Mutations in a minibinder against a VIT domain-containing protein

The target, from a VIT domain-containing protein of Glomeromycetes, has this sequence: MSTYGLCFSTEIGINPIPLRNVIIGAKIVDMIAEVTIRQTYKNVERDTIEAFYKFPIYEAAAICEFEVEIDGRKIKGIVKESKEAAKEYTEEVQKGHGAYLLESESEDVFQCSVGNITSGQTVVIKITYVTELKHDSESEKI

The starting design is a 75-residue minibinder: EEEEEEEEVEIEFTIENPDEEELEEALAEIIARLRRALKNAPDGEIKIRIKFRNVNYFEFVLRIVRRILRALARA

The site centers on a target strand running from Arg20 to Val29. The binder's second strand lies alongside it, with Ile46, Ile48, Ile50 and Phe52 forming backbone hydrogen bonds to target Ile28, Ala26, Ile24 and Val22, respectively. The binder's second helix covers a neighboring, largely hydrophobic surface that includes target Tyr4, Ile37, Phe55 and Leu133.

All structures and binding effects reported here are computed, not measured. Each round is compared with the parent sequence, the best design up to that point. Residues are the binder's unless assigned to the target.

In round 1, p.Glu45Asp/p.Arg49Met is predicted to be neutral for binding, and the parent sequence stays. The shorter Asp45 only grazes target Val29, against which glutamate rested, while Met49 takes over arginine's contact with target Ile23. Neither that closer fit at 45 nor the charge at 49 appears essential.

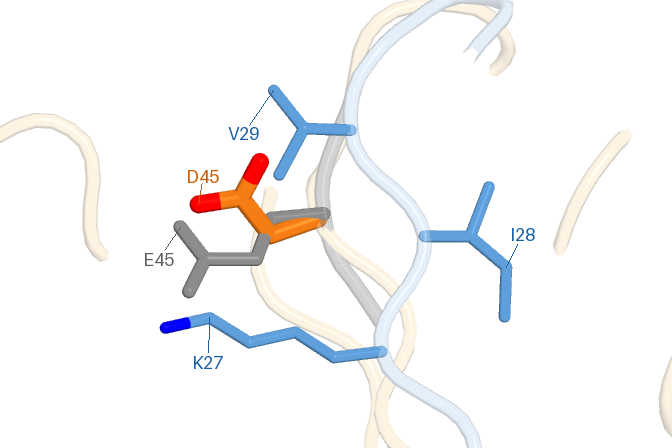
The p.Glu45Asp site near target Lys27, Ile28 and Val29, with the old side chain gray, the new one orange and target residues blue. Dashes in these pictures mark polar contacts in a single prediction; a bond that most other predictions lack is treated as absent in the text.

In round 2, p.Ile50Tyr/p.Lys51Tyr renders the binder less potent in the model and is discarded. Tyr51 gains a hydrogen bond to target Asn21, but the backbone partner of position 50 switches from target Ile24 to Val22, and Ile46 and Ile48 lose their backbone bonds. The bulky rings may push the strands out of register.

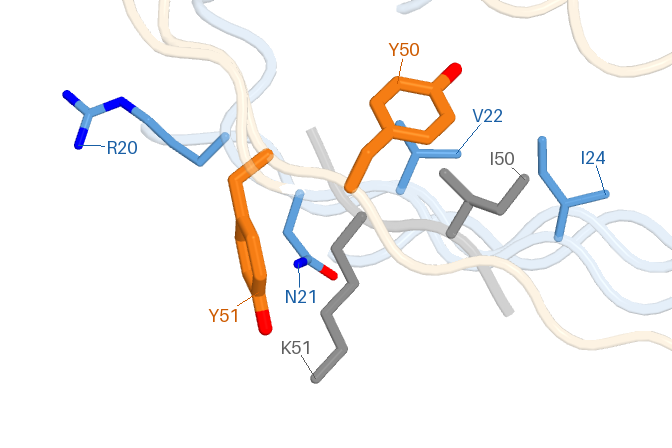
The p.Ile50Tyr/p.Lys51Tyr sites near target Arg20, Asn21, Val22 and Ile24, with the old binder superimposed on the new pose.

Round 3, p.Glu45Lys/p.Val55Phe: no predicted change in binding, and no new parent sequence. Phe55 bonds to the backbone of target Leu19 in place of valine's packing, and Arg74 gains a salt bridge to target Asp136. However, Lys45 leaves target Val29 and Ile46 releases target Ile28, so gains and losses may cancel.

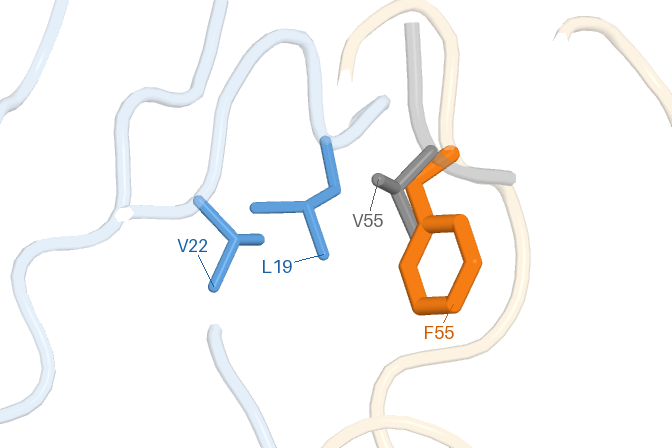
The p.Val55Phe site with target Leu19 and Val22.

For p.Glu45Gln/p.Val65Leu in round 4, the computed binding verdict is favorable, and both mutations enter the parent sequence. Gln45 still rests on target Val29, and Leu65 on target Ile24 and Ile37. Along the helix, Phe58 gains contact with target Ile37 and Ala73 with target Leu133, although Ile64 and Leu72 lose packing and Asn54 loses its backbone bond to target Arg20. Leucine is longer than valine and better suited to a helix, which may seat this one more snugly.

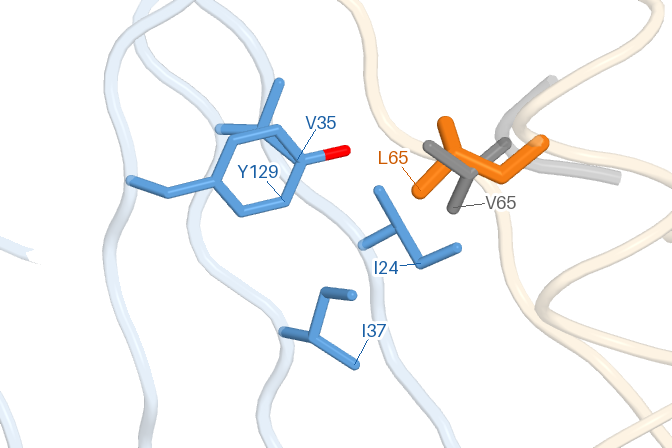
The p.Val65Leu site among target Ile24, Val35, Ile37 and Tyr129.

Judged against the parent sequence, p.Leu38Asn/p.Gln45Phe/p.Ile46Val in round 5 confers diminished predicted binding and is dropped. Position 38 remains marginal to the interface. Phe45 moves from target Val29 to Lys27, and Val46 lacks isoleucine's backbone bond to target Ile28. This end of the strand pairing seems to loosen.

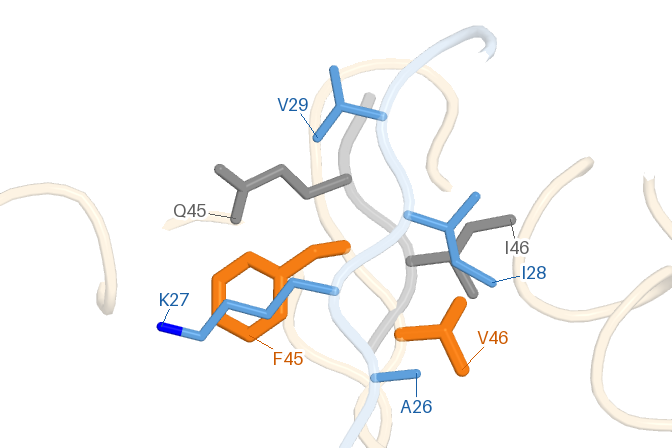
The p.Gln45Phe/p.Ile46Val sites beside target Ala26, Lys27, Ile28 and Val29.

Introducing p.Ile46Glu/p.Val55Met in round 6 sharply decreases predicted affinity, so the pair is rejected. Glu46 keeps the backbone bond to target Ile28, and Met55 draws closer to target Leu19. Yet Ile48 loses contact with target Ile28, Phe58 with target Ile37 and Leu65 with target Ile24. A plausible cause is the carboxylate, which is costly to desolvate beside a hydrophobic side chain.

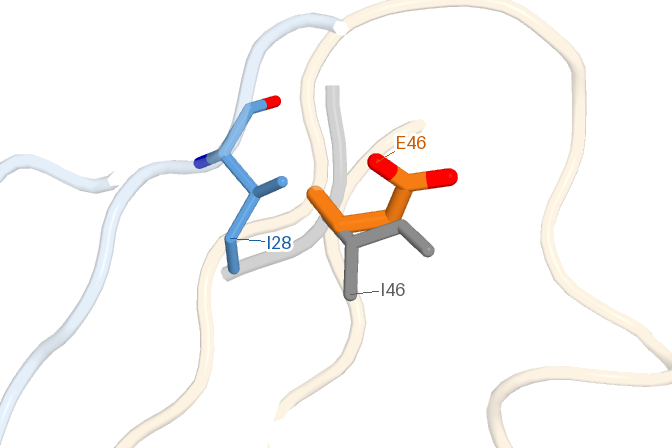
The p.Ile46Glu site next to target Ile28.

As far as binding goes, p.Val55Phe/p.Leu65Val in round 7 is predicted to be detrimental and is not kept. Phe55 again bonds to the backbone of target Leu19, and Val65 still meets target Ile24 and Ile37, but packing along the strand thins at Lys47, Ile48 and Phe52. Since Phe55 was part of a neutral pair earlier, the result suggests a preference for leucine at 65 without isolating it.

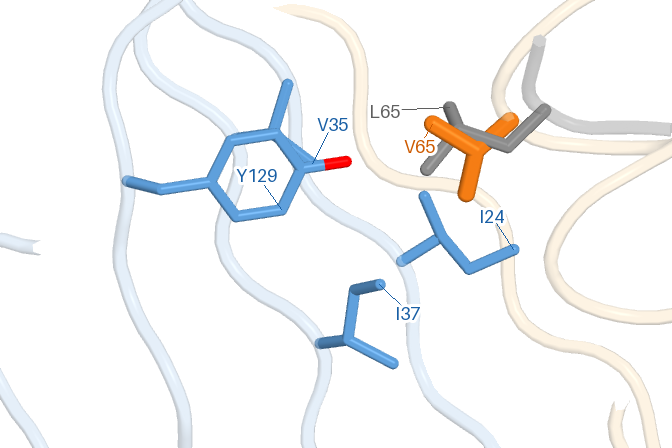
The p.Leu65Val site among target Ile24, Val35, Ile37 and Tyr129.

In round 8, p.Lys47Asn/p.Arg49Leu makes the binder more potent in the model and becomes part of the parent sequence. Both new side chains touch the target less than the old ones, which lay against target Lys27 and Ile23, so contacts do not explain the gain. Removing positive charge near target Lys27 may ease repulsion.

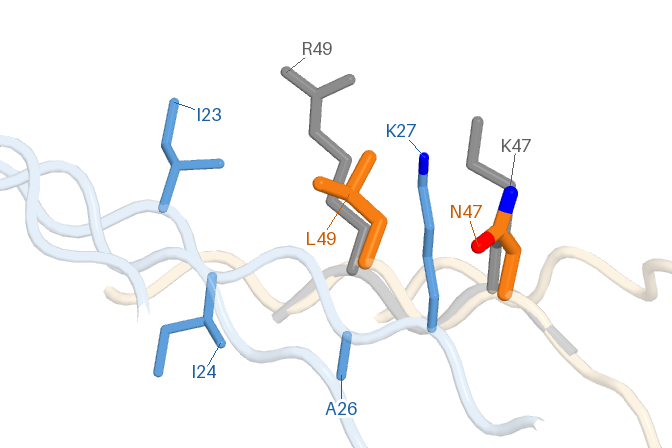
The p.Lys47Asn/p.Arg49Leu sites opposite target Ile23, Ile24, Ala26 and Lys27.

Round 9, p.Gln45Met/p.Leu69Ala: a much worse binder by prediction, leaving the parent sequence in place. Met45 trades target Val29 for Lys27, and Ala69 scarcely reaches target Leu133, which leucine covered. The binder shifts, Ile46 and Ile48 lose their backbone bonds, and Asp43 approaches the like-charged target Asp30. Either the altered strand end or the lost hydrophobic support under the helix could be responsible.

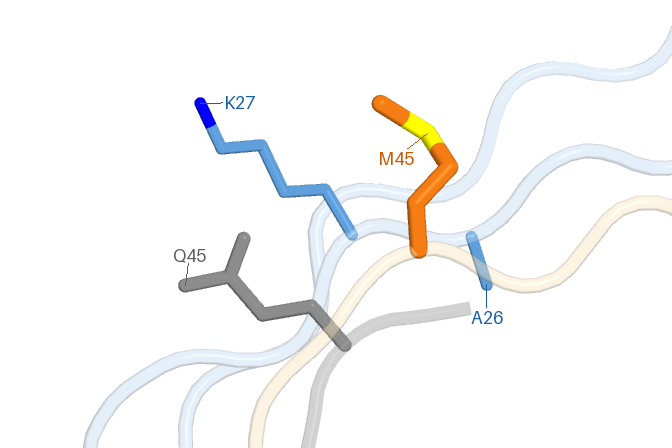
The p.Gln45Met site near target Ala26 and Lys27, with the old binder superimposed on the new pose.

Looking at p.Ile50Gln/p.Arg70Lys in round 10, the predicted verdict is strongly unfavorable, and the variant is discarded. It cannot be placed reliably on the target, so its contacts are unknown. Arg70 had no stable target contact and lysine keeps its charge. Suspicion therefore falls on the polar glutamine in the middle of the paired strand, opposite target Ile24.

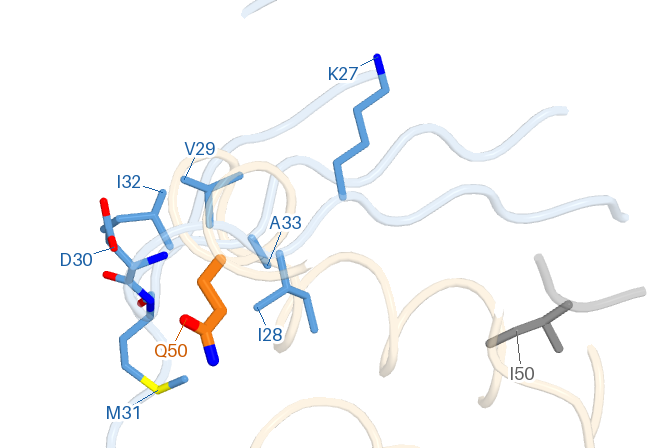
The p.Ile50Gln variant superimposed on the earlier design's pose, with target residues Lys27 through Ala33.

Relative to the parent sequence, p.Asn56Lys/p.Leu72Ala in round 11 confers improved predicted binding, and both mutations are carried forward. Position 56 only brushes target Leu19 before and after, as position 72 does target Ile28 and Leu133. Elsewhere, Asn54 regains its backbone bond to target Arg20, and Val55 and Phe58 close on target Leu19, while Ile48 and Ala73 lose some packing. A smaller residue at 72 may let the helix settle differently, though Lys56 could also contribute.

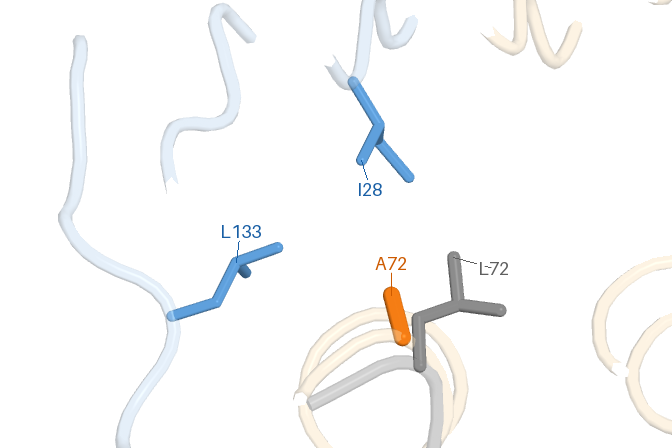
The p.Leu72Ala site with target Ile28 and Leu133.

Introducing p.Glu21Asp/p.Ala41Tyr in round 12 leaves predicted affinity essentially unchanged, and neither mutation is adopted. These positions, in the first helix and a loop, make no lasting target contact with either set of side chains.

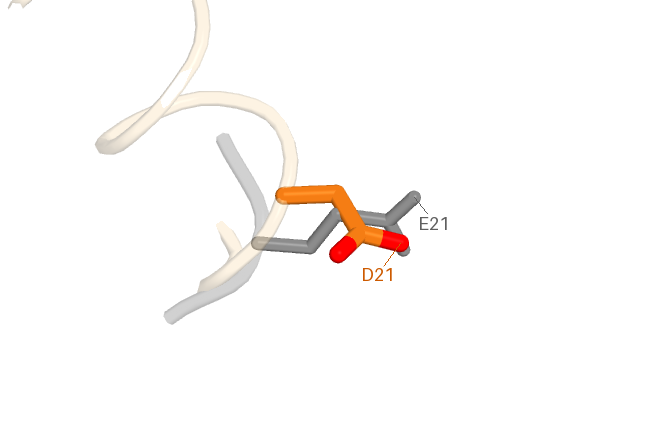
The p.Glu21Asp site, with no target residue near enough to be drawn.

In round 13, p.Lys56Phe/p.Phe58His is predicted to be highly detrimental to binding and is rejected. Position 56 stays peripheral. His58 keeps phenylalanine's contacts with target Tyr4, Gly5 and Phe55 and forms a hydrogen bond to target Gln39, but gives up target Leu19 and Ile37. The new bond probably cannot repay the cost of burying a polar ring in this mostly hydrophobic pocket.

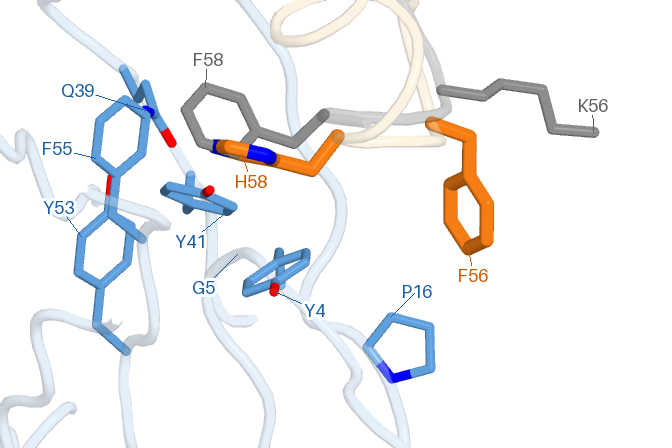
The p.Lys56Phe/p.Phe58His sites with target Tyr4, Gly5, Pro16, Gln39, Tyr41, Tyr53 and Phe55.

In round 14, p.Glu1Pro/p.Ile11Leu/p.Arg53Pro renders the binder more potent by prediction, and all three join the parent sequence. Positions 1 and 11 have no stable target contact, and Pro53, like arginine, only skims target Arg20 and Asn21. Val55 replaces Asn54 as backbone partner of target Arg20 and gains packing against target Asn21 and Val22, while Phe52 and Phe58 lose some. Proline may shape the loop favorably while removing a positive charge near target Arg20, but its share is not isolated.

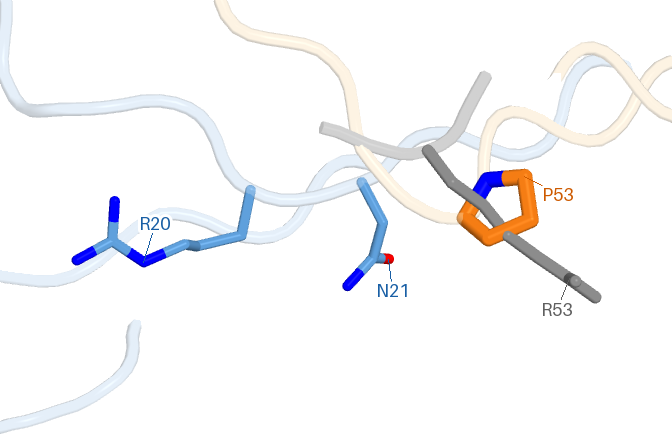
The p.Arg53Pro site beside target Arg20 and Asn21.

Round 15, p.Ile50Leu/p.Leu62Phe: a worse binder in the model, and not retained. Leu50 preserves the backbone bond to target Ile24 and adds side-chain contact there. Phe62 keeps target Phe55 and Pro56 but loses target Tyr4; farther along, Leu65 leaves target Ile37 for Val35, and Ala73 loses its bond to target His135. The larger ring may displace the helix, or leucine may support the strand less well than the beta-branched isoleucine.

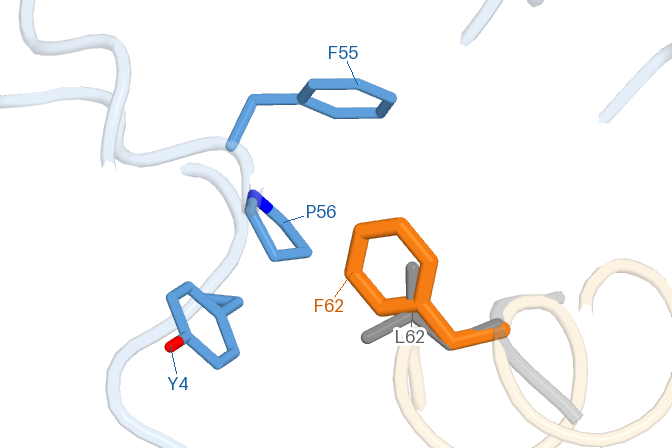
The p.Leu62Phe site with target Tyr4, Phe55 and Pro56.

For p.Ile48Val/p.Phe58Val in round 16, the computed binding verdict is neutral, so the parent sequence stands. Val48 maintains the backbone bond to target Ala26. Val58 retains only target Tyr4 and Gly5 from phenylalanine's contacts, while Glu59 gains contact with target Tyr4 and a hydrogen bond to the backbone of target Thr3. Set beside the histidine result, this suggests that nonpolar character matters more than size at 58.

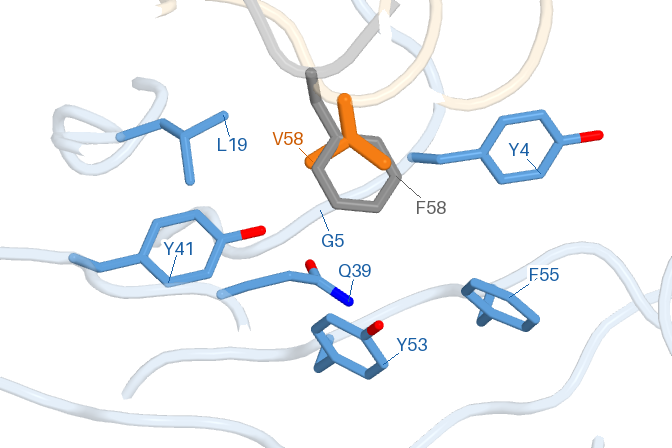
The p.Phe58Val site with target Tyr4, Gly5, Leu19, Gln39, Tyr41, Tyr53 and Phe55.

Judged against the parent sequence, p.Phe58Gln/p.Leu65Asp/p.Ala73Tyr in round 17 confers greatly diminished predicted binding and is dropped. Gln58 exchanges its pocket contacts for a hydrogen bond to the backbone of target Ile17. Asp65 bonds to target Tyr129 but leaves target Ile24, and Tyr73 reaches target Met31 but loses the backbone bond to target His135. The binder changes position, probably because polar groups now interrupt its hydrophobic helix face.

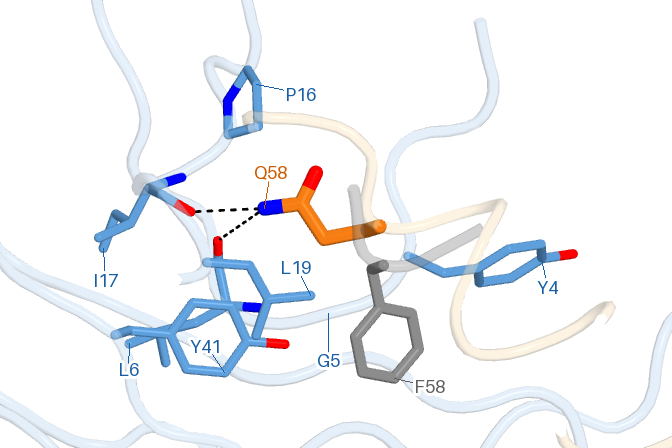
The p.Phe58Gln site with target Tyr4, Gly5, Leu6, Pro16, Ile17, Leu19 and Tyr41.

Introducing p.Leu49Ala/p.Ile50Tyr in round 18 greatly decreases predicted affinity, and the pair is discarded. Ala49 loses leucine's light touch on target Ile23. Tyr50 keeps the backbone bond to target Ile24 this time, but Val55 detaches from target Arg20 and Val22, and Leu65 from target Ile37. The ring may crowd the junction of strand and helix, and alanine may weaken the strand itself.

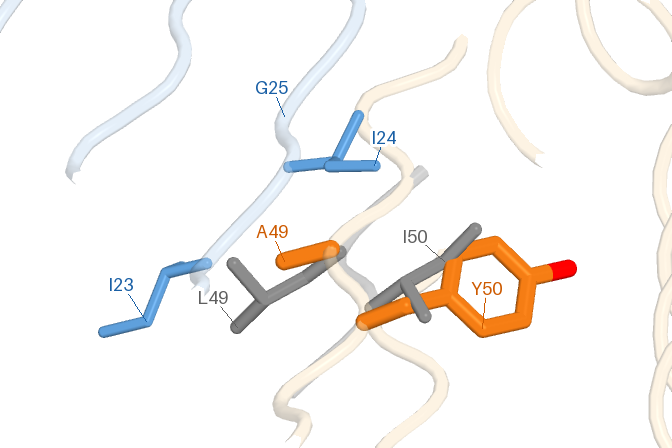
The p.Leu49Ala/p.Ile50Tyr sites opposite target Ile23, Ile24 and Gly25.

As far as binding goes, p.Gln45Arg/p.Tyr57Glu/p.Ala75Glu in round 19 is predicted to be neutral and is not adopted. Arg45 rests on target Val29 as glutamine did, and positions 57 and 75 still only graze target Leu19 and His135, respectively. These edge positions appear to tolerate charge.

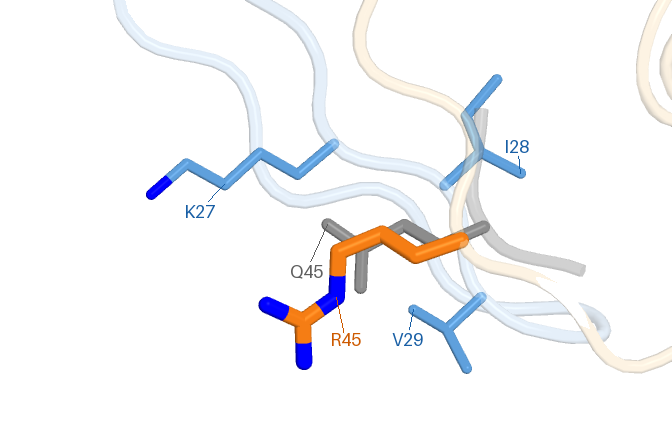
The p.Gln45Arg site near target Lys27, Ile28 and Val29.

The best design overall comes from round 14 and also carries the mutations of rounds 4, 8 and 11. It is predicted to bind far better than the starting design, with a confidently modelled interface. Its sequence is: PEEEEEEEVELEFTIENPDEEELEEALAEIIARLRRALKNAPDGQINILIKFPNVKYFEFVLRILRRILRAAARA

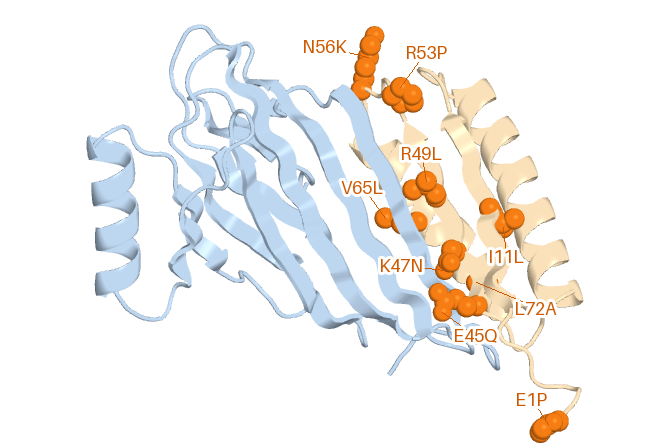
The final complex, with the target pale blue, the binder pale orange and side chains that differ from the start shown as orange spheres.

Because mutations were tested in groups, preferences at single positions remain inferences. The predictions favor a binder strand paired in register with target Val22, Ile24, Ala26 and Ile28, using hydrophobic residues at 52, 50, 48 and 46. Isoleucine is preferred at 46 and 50, where every variant carrying a replacement fares worse, whereas 48 accepts valine. Position 45 suits polar or charged residues better than phenylalanine or methionine. The favored design also lacks positive charge at 47, 49 and 53, and has Val55 holding the loop against target Leu19 through Val22.

On the helix, the predictions favor a continuous nonpolar face: phenylalanine or valine at 58 by target Tyr4 and Gly5, Val61 on target Val22 and Ile24, Leu62 on target Phe55 and Pro56, Leu65 on target Ile24 and Ile37, and Leu69 on target Val35 and Leu133. Alanine suffices at 72 and 73. They disfavor polar or charged side chains at 46, 50, 58 and 65, even when these add a hydrogen bond, as well as bulky rings at 50 or 62 and changes that unpair the strands.